Design review of a minibinder against a Micromonospora DUF1876 domain-containing protein

The target was a DUF1876 domain-containing protein from Micromonospora.

Target sequence: MGKTWGVAVEYQGVPVEYPEDGSIDERVELASMTVDGESKTRITASVAAETEEQAREIGAAGIAELARSLRLPAEPVRVLVTD

Starting minibinder: MKFILKEFLESVKEARKGKFKEKEFLVFYSSKNYIQLRLFINEEGDIILEIKEGNSEEILEAFKIKEEKIEENIKKLKKILEEFFKKIN

Predicted complex (target, then binder):
Amino acid sequence: MGKTWGVAVEYQGVPVEYPEDGSIDERVELASMTVDGESKTRITASVAAETEEQAREIGAAGIAELARSLRLPAEPVRVLVTD
Amino acid sequence: MKFILKEFLESVKEARKGKFKEKEFLVFYSSKNYIQLRLFINEEGDIILEIKEGNSEEILEAFKIKEEKIEENIKKLKKILEEFFKKIN
């Protein structure tokens, strides 16, 4: 039995299209921040996994898929894992 | 929720140091709607948090962020976010 991890990935910019109703899993949080015309978007997911590395792989892959659908840049700025 | 509150606290610290005059957060838990948080410094030098519903653009609350009452400010923001997303979901 694994534990629950928080995996967050940051991207430059904002989503080109915001999510449609019911398209975002309830365990996922999306937030954008804009400061003086510069924007960043962070997507956070709760991931069940046995290790931090496993959580990072699962979470980053799932987040990257969502980010692609929102037309965020393919290369993230940061990836964070917390327990 | 925890991630948003942490970013908000850091942004308040940055605002006190004059790092920006306005910062905007868009918070989504579902695709139906969102909350816009606008953190800015007014003409009097006060740090103001404005909380707005995304779809209607209605201002739900606006108040000063006071250092001595930061925990109360955070609890208030958290409650508003929680109530909003319960209503949407």
């Amino acid at each position: 039995m694994g534990k629950t991890w928080g995996v967050a990935v940051e991207y430059q910019g904002v989503p080109v299209e915001y999510p449609e109703d019911g398209s975002i899993d309830e365990r996922v949080e999306l937030a954008s921040m804009t400061v003086d015309g510069e924007s960043k978007t962070r997507i956070t997911a709760s991931v069940a996994a046995e290790t931090e590395e496993q959580a990072r792989e699962i979470g980053a892959a799932g987040i990257a898929e969502l980010a692609r659908s929102l037309r965020l840049p393919a290369e993230p700025v940061r990836v964070l894992v917390t327990d | 929720m925890k991630f948003i509150l942490k970013e908000f606290l850091e942004s308040v610290k940055e605002a006190r140091k004059g790092k920006f005059k306005e910062k905007e957060f868009l918070v989504f838990y579902s695709s139906k709607n969102y909350i816009q948080l606008r953190l800015f410094i007014n003409e009097e030098g006060d740090i103001i948090l404005e909380i707005k519903e995304g779809n209607s653009e209605e201002i739900l609350e606006a108040f000063k962020i006071k250092e001595e009452k930061i925990e109360e400010n955070i609890k208030k923001l958290k409650k508003i976010l929680e109530e909003f997303f319960k209503k949407i979901n």

All structures and binding outcomes described here were computed, and none was measured.

The first design made the binder replacements F3->E + E7->M, and predicted binding held about steady. In the first helix, F3 had rested against target E29, A31 and R42, while E7 touched target M33 and formed a salt bridge with R42. Afterwards E3 made that bridge, and M7 lay against M33 and R42. Relocating the acid may have offset the loss of the ring. The starting sequence remained the working design.

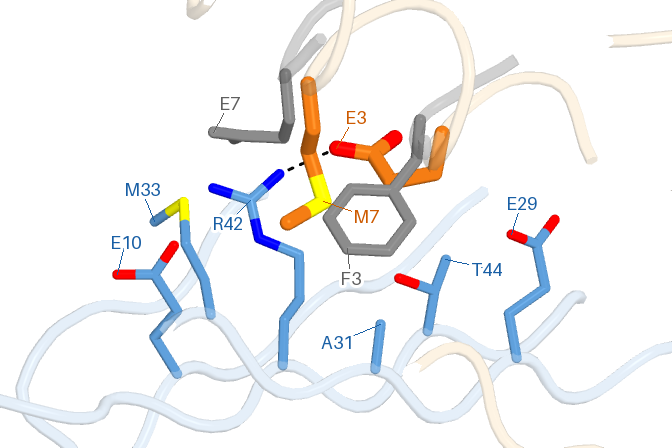
F3->E + E7->M near target E29, A31, M33 and R42, with old side chains in gray, new ones in orange and target residues in blue. Throughout, dashed lines are the polar contacts of just the one model drawn; a bond that most other predictions lack is treated as absent in the text.

F3->E + S31->D was flagged for lower predicted affinity. Binder S31 had sat in a loop at the edge of target P19, E20 and G22, and the variant could not be placed reliably. An aspartate near target E20 and D21 might be repelled, but E3 also appeared here without M7, so the cause was not isolated.

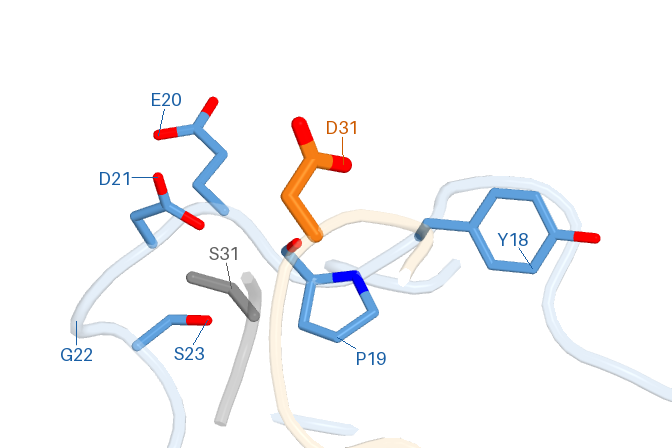
S31->D beside target P19, E20, D21 and G22.

M1->Y + F28->A was expected to weaken binding. Binder M1 had hydrogen-bonded to target E29 through its backbone. F28, on the first strand, had paired its backbone with target L30 and laid its ring against Y18 and L30. No dependable complex emerged, plausibly because alanine left that hydrophobic surface uncovered, though Y1 may have contributed.

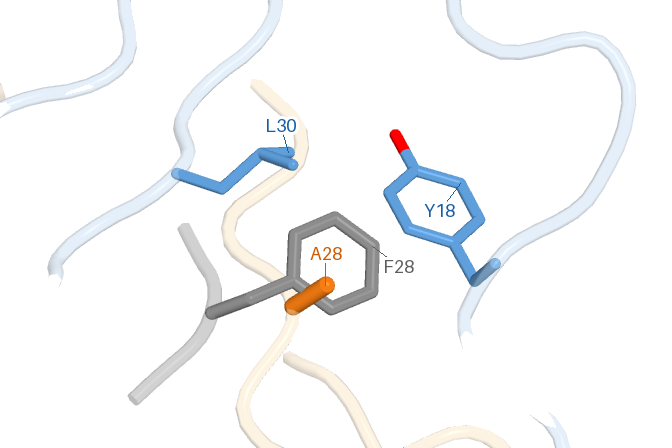
F28->A with target Y18 and L30.

For E7->S + F28->L, the prediction was poorer binding, and the binder's position became uncertain. Serine was probably too short to replace E7 against target M33 and R42, and had no charge for the salt bridge. Leucine kept position 28 hydrophobic but lacked a flat ring to set against target Y18. Either loss could have mattered.

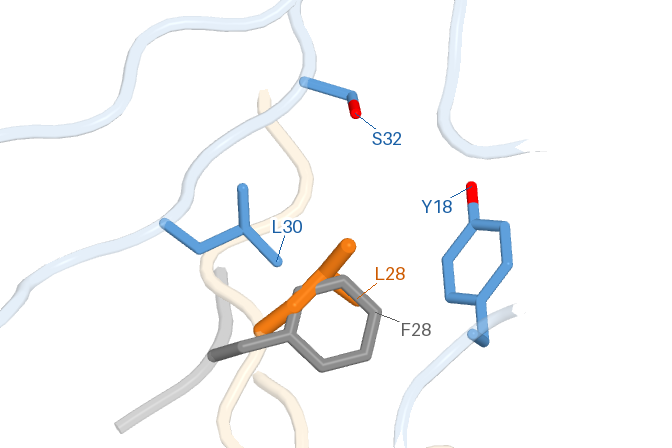
F28->L with target Y18, L30 and S32.

Given F3->R + F20->I, modelled binding dropped, with no trustworthy arrangement of the chains. Arginine brought a positive charge to a position that had touched target R42, which may have been unfavorable. Isoleucine also removed the binder loop ring that had leaned on target V35.

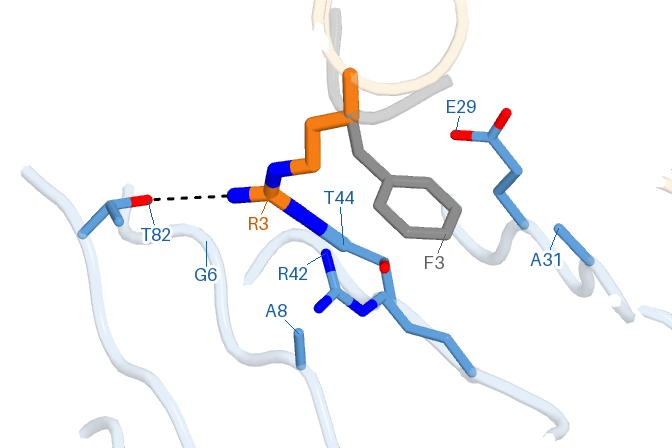
F3->R near target E29, A31, R42 and T44.

The computed verdict on F20->Y + L26->W was that binding worsened. Binder F20 had touched target V35, while L26 had paired with target S32 through backbone hydrogen bonding. Tryptophan could in principle keep that bond, but its bulk might disturb the paired strands. With no reliable model of the complex, this could not be separated from the hydroxyl added at position 20.

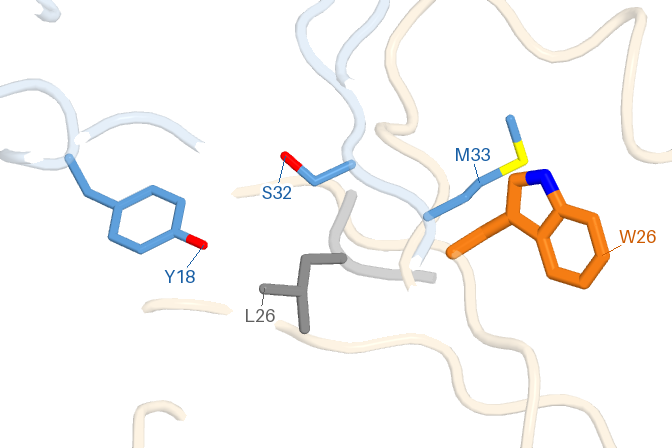
L26->W near target Y18, S32 and M33, with the variant laid onto the earlier design's pose.

F3->L + E7->V drew a flag for reduced predicted affinity, and the docking was unresolved. The binder gave up both the ring against target E29, A31 and R42 and the acid that bridged to R42. Unlike the first design, it offered no substitute acid, suggesting that hydrophobic side chains alone served this partly charged patch poorly.

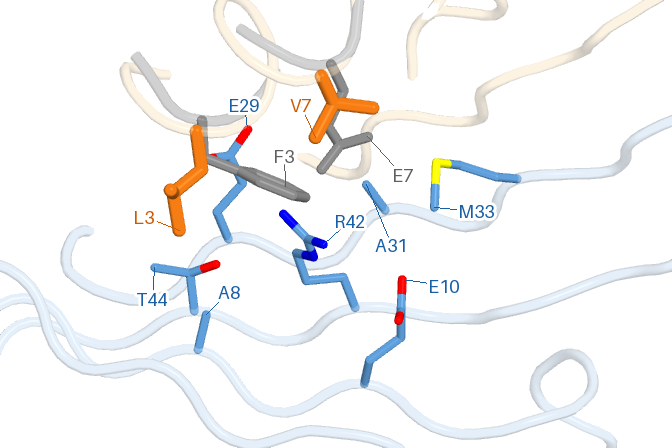
F3->L + E7->V near target E29, A31, M33 and R42.

Y29->L + Q36->K was expected to leave binding about unchanged. Binder loop position 29 only grazed target I24, whether as tyrosine or leucine. Position 36, on the second strand, made no lasting target contact before or after. Little was apparently at stake at either site, and the working design stayed as it was.

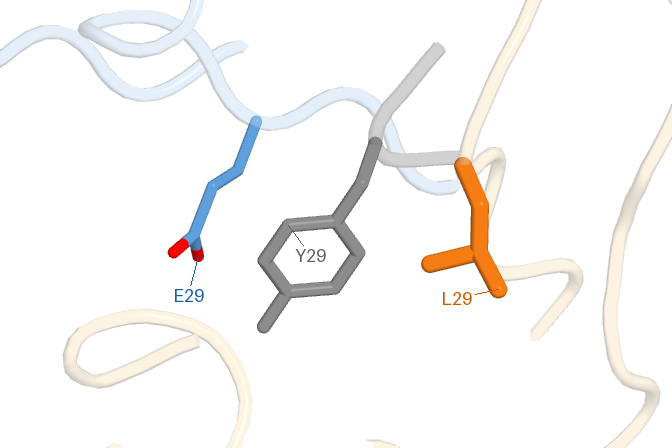
Y29->L on the binder, with target E29.

In short, L26->F + K32->L was predicted to bind less well, and no convincing complex formed. Binder L26 had bonded to the backbone of target S32, whereas the loop residue K32 had no stable target contact. A second aromatic at position 26 hinted that bulk was unwelcome there, though losing a charged loop residue could have affected the binder itself.

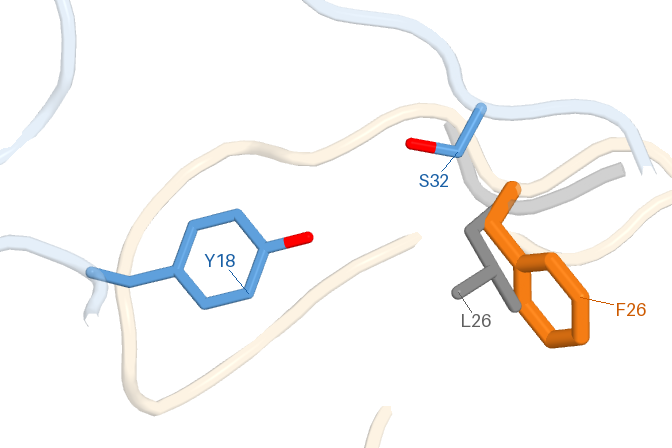
L26->F with target Y18 and S32.

With M1->T + F3->R, computed binding fell and the binder had no well-defined placement. M1's bond to target E29 had used the backbone, which threonine retained. That made arginine near target R42 the likelier problem, consistent with the earlier R3 design, although it was never tested alone.

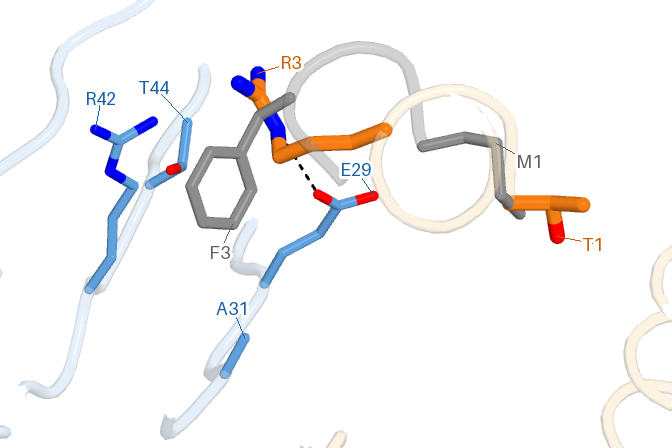
M1->T + F3->R near target E29, A31, R42 and T44.

The verdict on E7->T + E24->I was weaker predicted binding, without a credible bound structure. Threonine removed the acid that had bridged to target R42. Binder E24 had paired with target T34 through the backbone, and isoleucine usually suits strands, so the lost salt bridge was the simpler, if unproven, explanation.

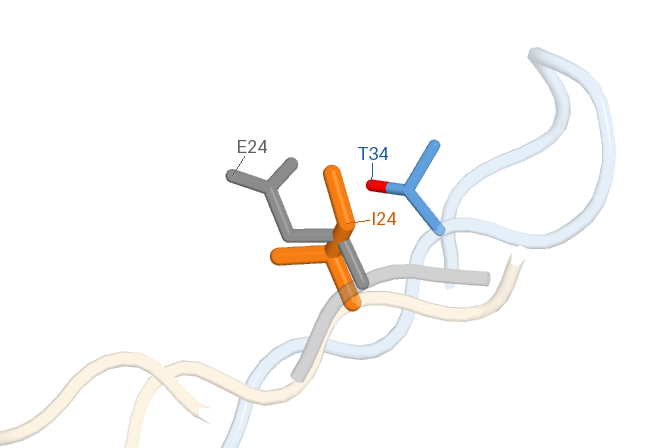
E24->I beside target T34.

F3->Y + Y29->K was flagged for much higher predicted affinity. Where binder F3 had touched target E29, A31 and R42, Y3 lay against G6, E29 and T44 and hydrogen-bonded to E29 through its backbone. Binder F28 gained contact with target A31, while K29, like Y29, only brushed target I24. The repositioned ring may have seated the helix better, and lysine may have suited the acidic target loop nearby, but neither was isolated. Both were carried into the new working design.

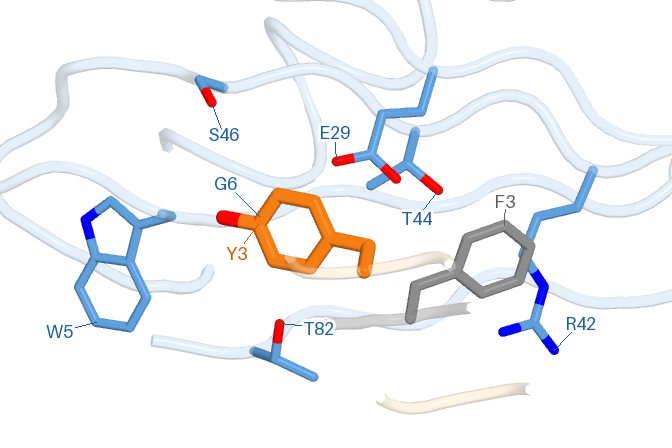
F3->Y among target G6, E29, R42 and T44.

E22->V + Y34->F was expected to strengthen binding greatly. Binder position 22 stayed at the fringe of target T34, V35 and D36, and position 34 made no persistent target contact, so their own contacts did not explain the gain. Elsewhere, binder Y3 gained a hydrogen bond to the target G6 backbone, F28 reached target P19, and K29 settled against target I24. Valine may have steadied the first strand or eased repulsion from target D36. Both replacements joined the working design.

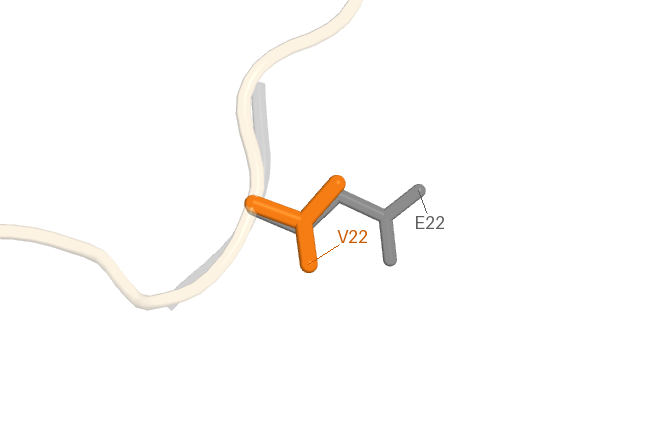
E22->V, with no target residue close enough to be drawn.

For K29->F + S30->N, the forecast was far poorer binding. Binder K29 had lain against target I24 and hydrogen-bonded to the V28 backbone, while S30 had touched and hydrogen-bonded to target D21. F29, whose side chain could not donate such a bond, only skimmed I24, and N30 lay loosely near target Y18 and G22 to I24. Binder S31 gained a bond to the target P19 backbone, but Y3 lost its bond to G6, and F28 lost P19 and A31. The loop's polar contacts seemed to support the wider interface.

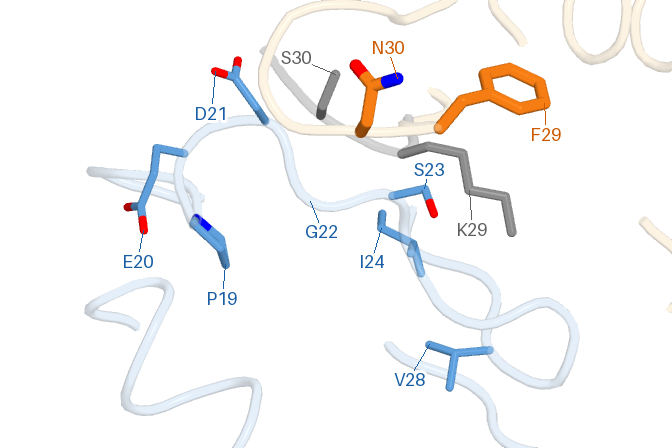
K29->F + S30->N near target D21, G22, I24 and V28.

Given K2->R + E24->Y, modelled binding dropped sharply and the binder shifted on the target. K2 had bonded to target E29 through its backbone, and E24 had paired with target T34. R2 was left marginally near target T4, and Y24 near M33 and T34. Binder Y3 also lost its hold on target E29 and its bond to G6. Why side-chain replacements upset these backbone bonds was unclear.

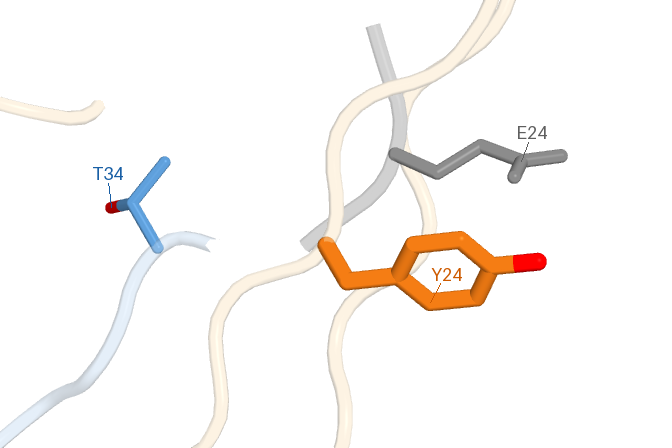
E24->Y beside target T34.

The computed verdict on Y3->R + F28->L was much weaker binding, with no dependable placement. Binder Y3 had engaged target G6, E29 and T44, and F28 had spread across target P15, Y18, P19, L30 and A31. Both rings were lost together, and each replacement had already appeared in designs predicted to bind less well.

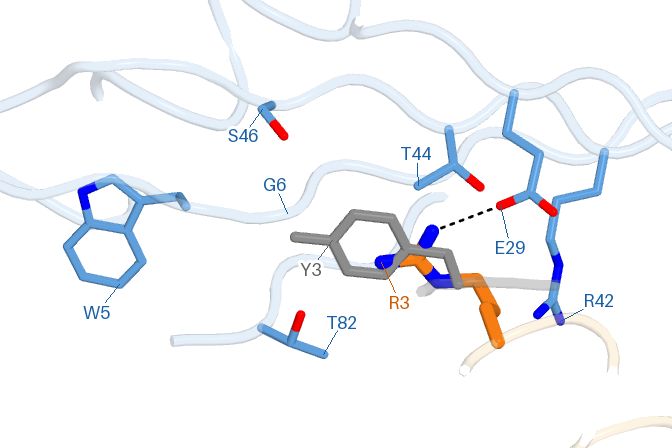
Y3->R among target G6, E29, R42 and T44.

The best design overall carried F3->Y + E22->V + Y29->K + Y34->F. It was predicted to bind far better than the start, with a confidently modelled interface.

Final minibinder: MKYILKEFLESVKEARKGKFKVKEFLVFKSSKNFIQLRLFINEEGDIILEIKEGNSEEILEAFKIKEEKIEENIKKLKKILEEFFKKIN

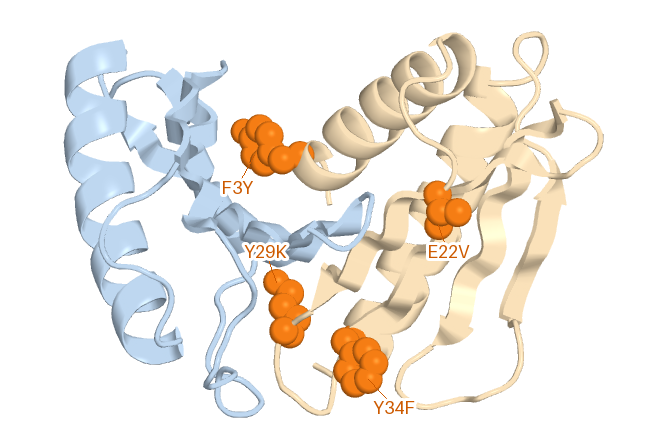
The final complex, with the target in pale blue, the binder in pale orange and side chains that differ from the start as orange spheres.

The predictions favored a binder strand pairing through positions 24, 26 and 28 with target T34, S32 and L30. Along it, F28 covered the hydrophobic patch around target Y18 and L30, F25 met M33, and K23 met M33 and V35. At the start of the helix, the backbone of residues 1 to 4 bonded to target E29. Tyrosine was the favored side chain at position 3, offering a ring for target G6 and T44 and a hydroxyl for the G6 backbone, while E7 supplied an acid for target R42. In the binder loop, the models favored hydrogen-bond donors, with K29 reaching the target V28 backbone and S30 and N33 reaching target D21. V22 and F34 were worth keeping together, although their predicted benefit seemed indirect.

The predictions argued against smaller side chains at binder position 28, aromatics at 26, arginine at 3, and removing the acid near target R42 without a substitute. They also counselled caution about adding an acid at 31, replacing K2 or E24, or disturbing K29 and S30. Every replacement was tested in a pair, so these single-position preferences remain inferences.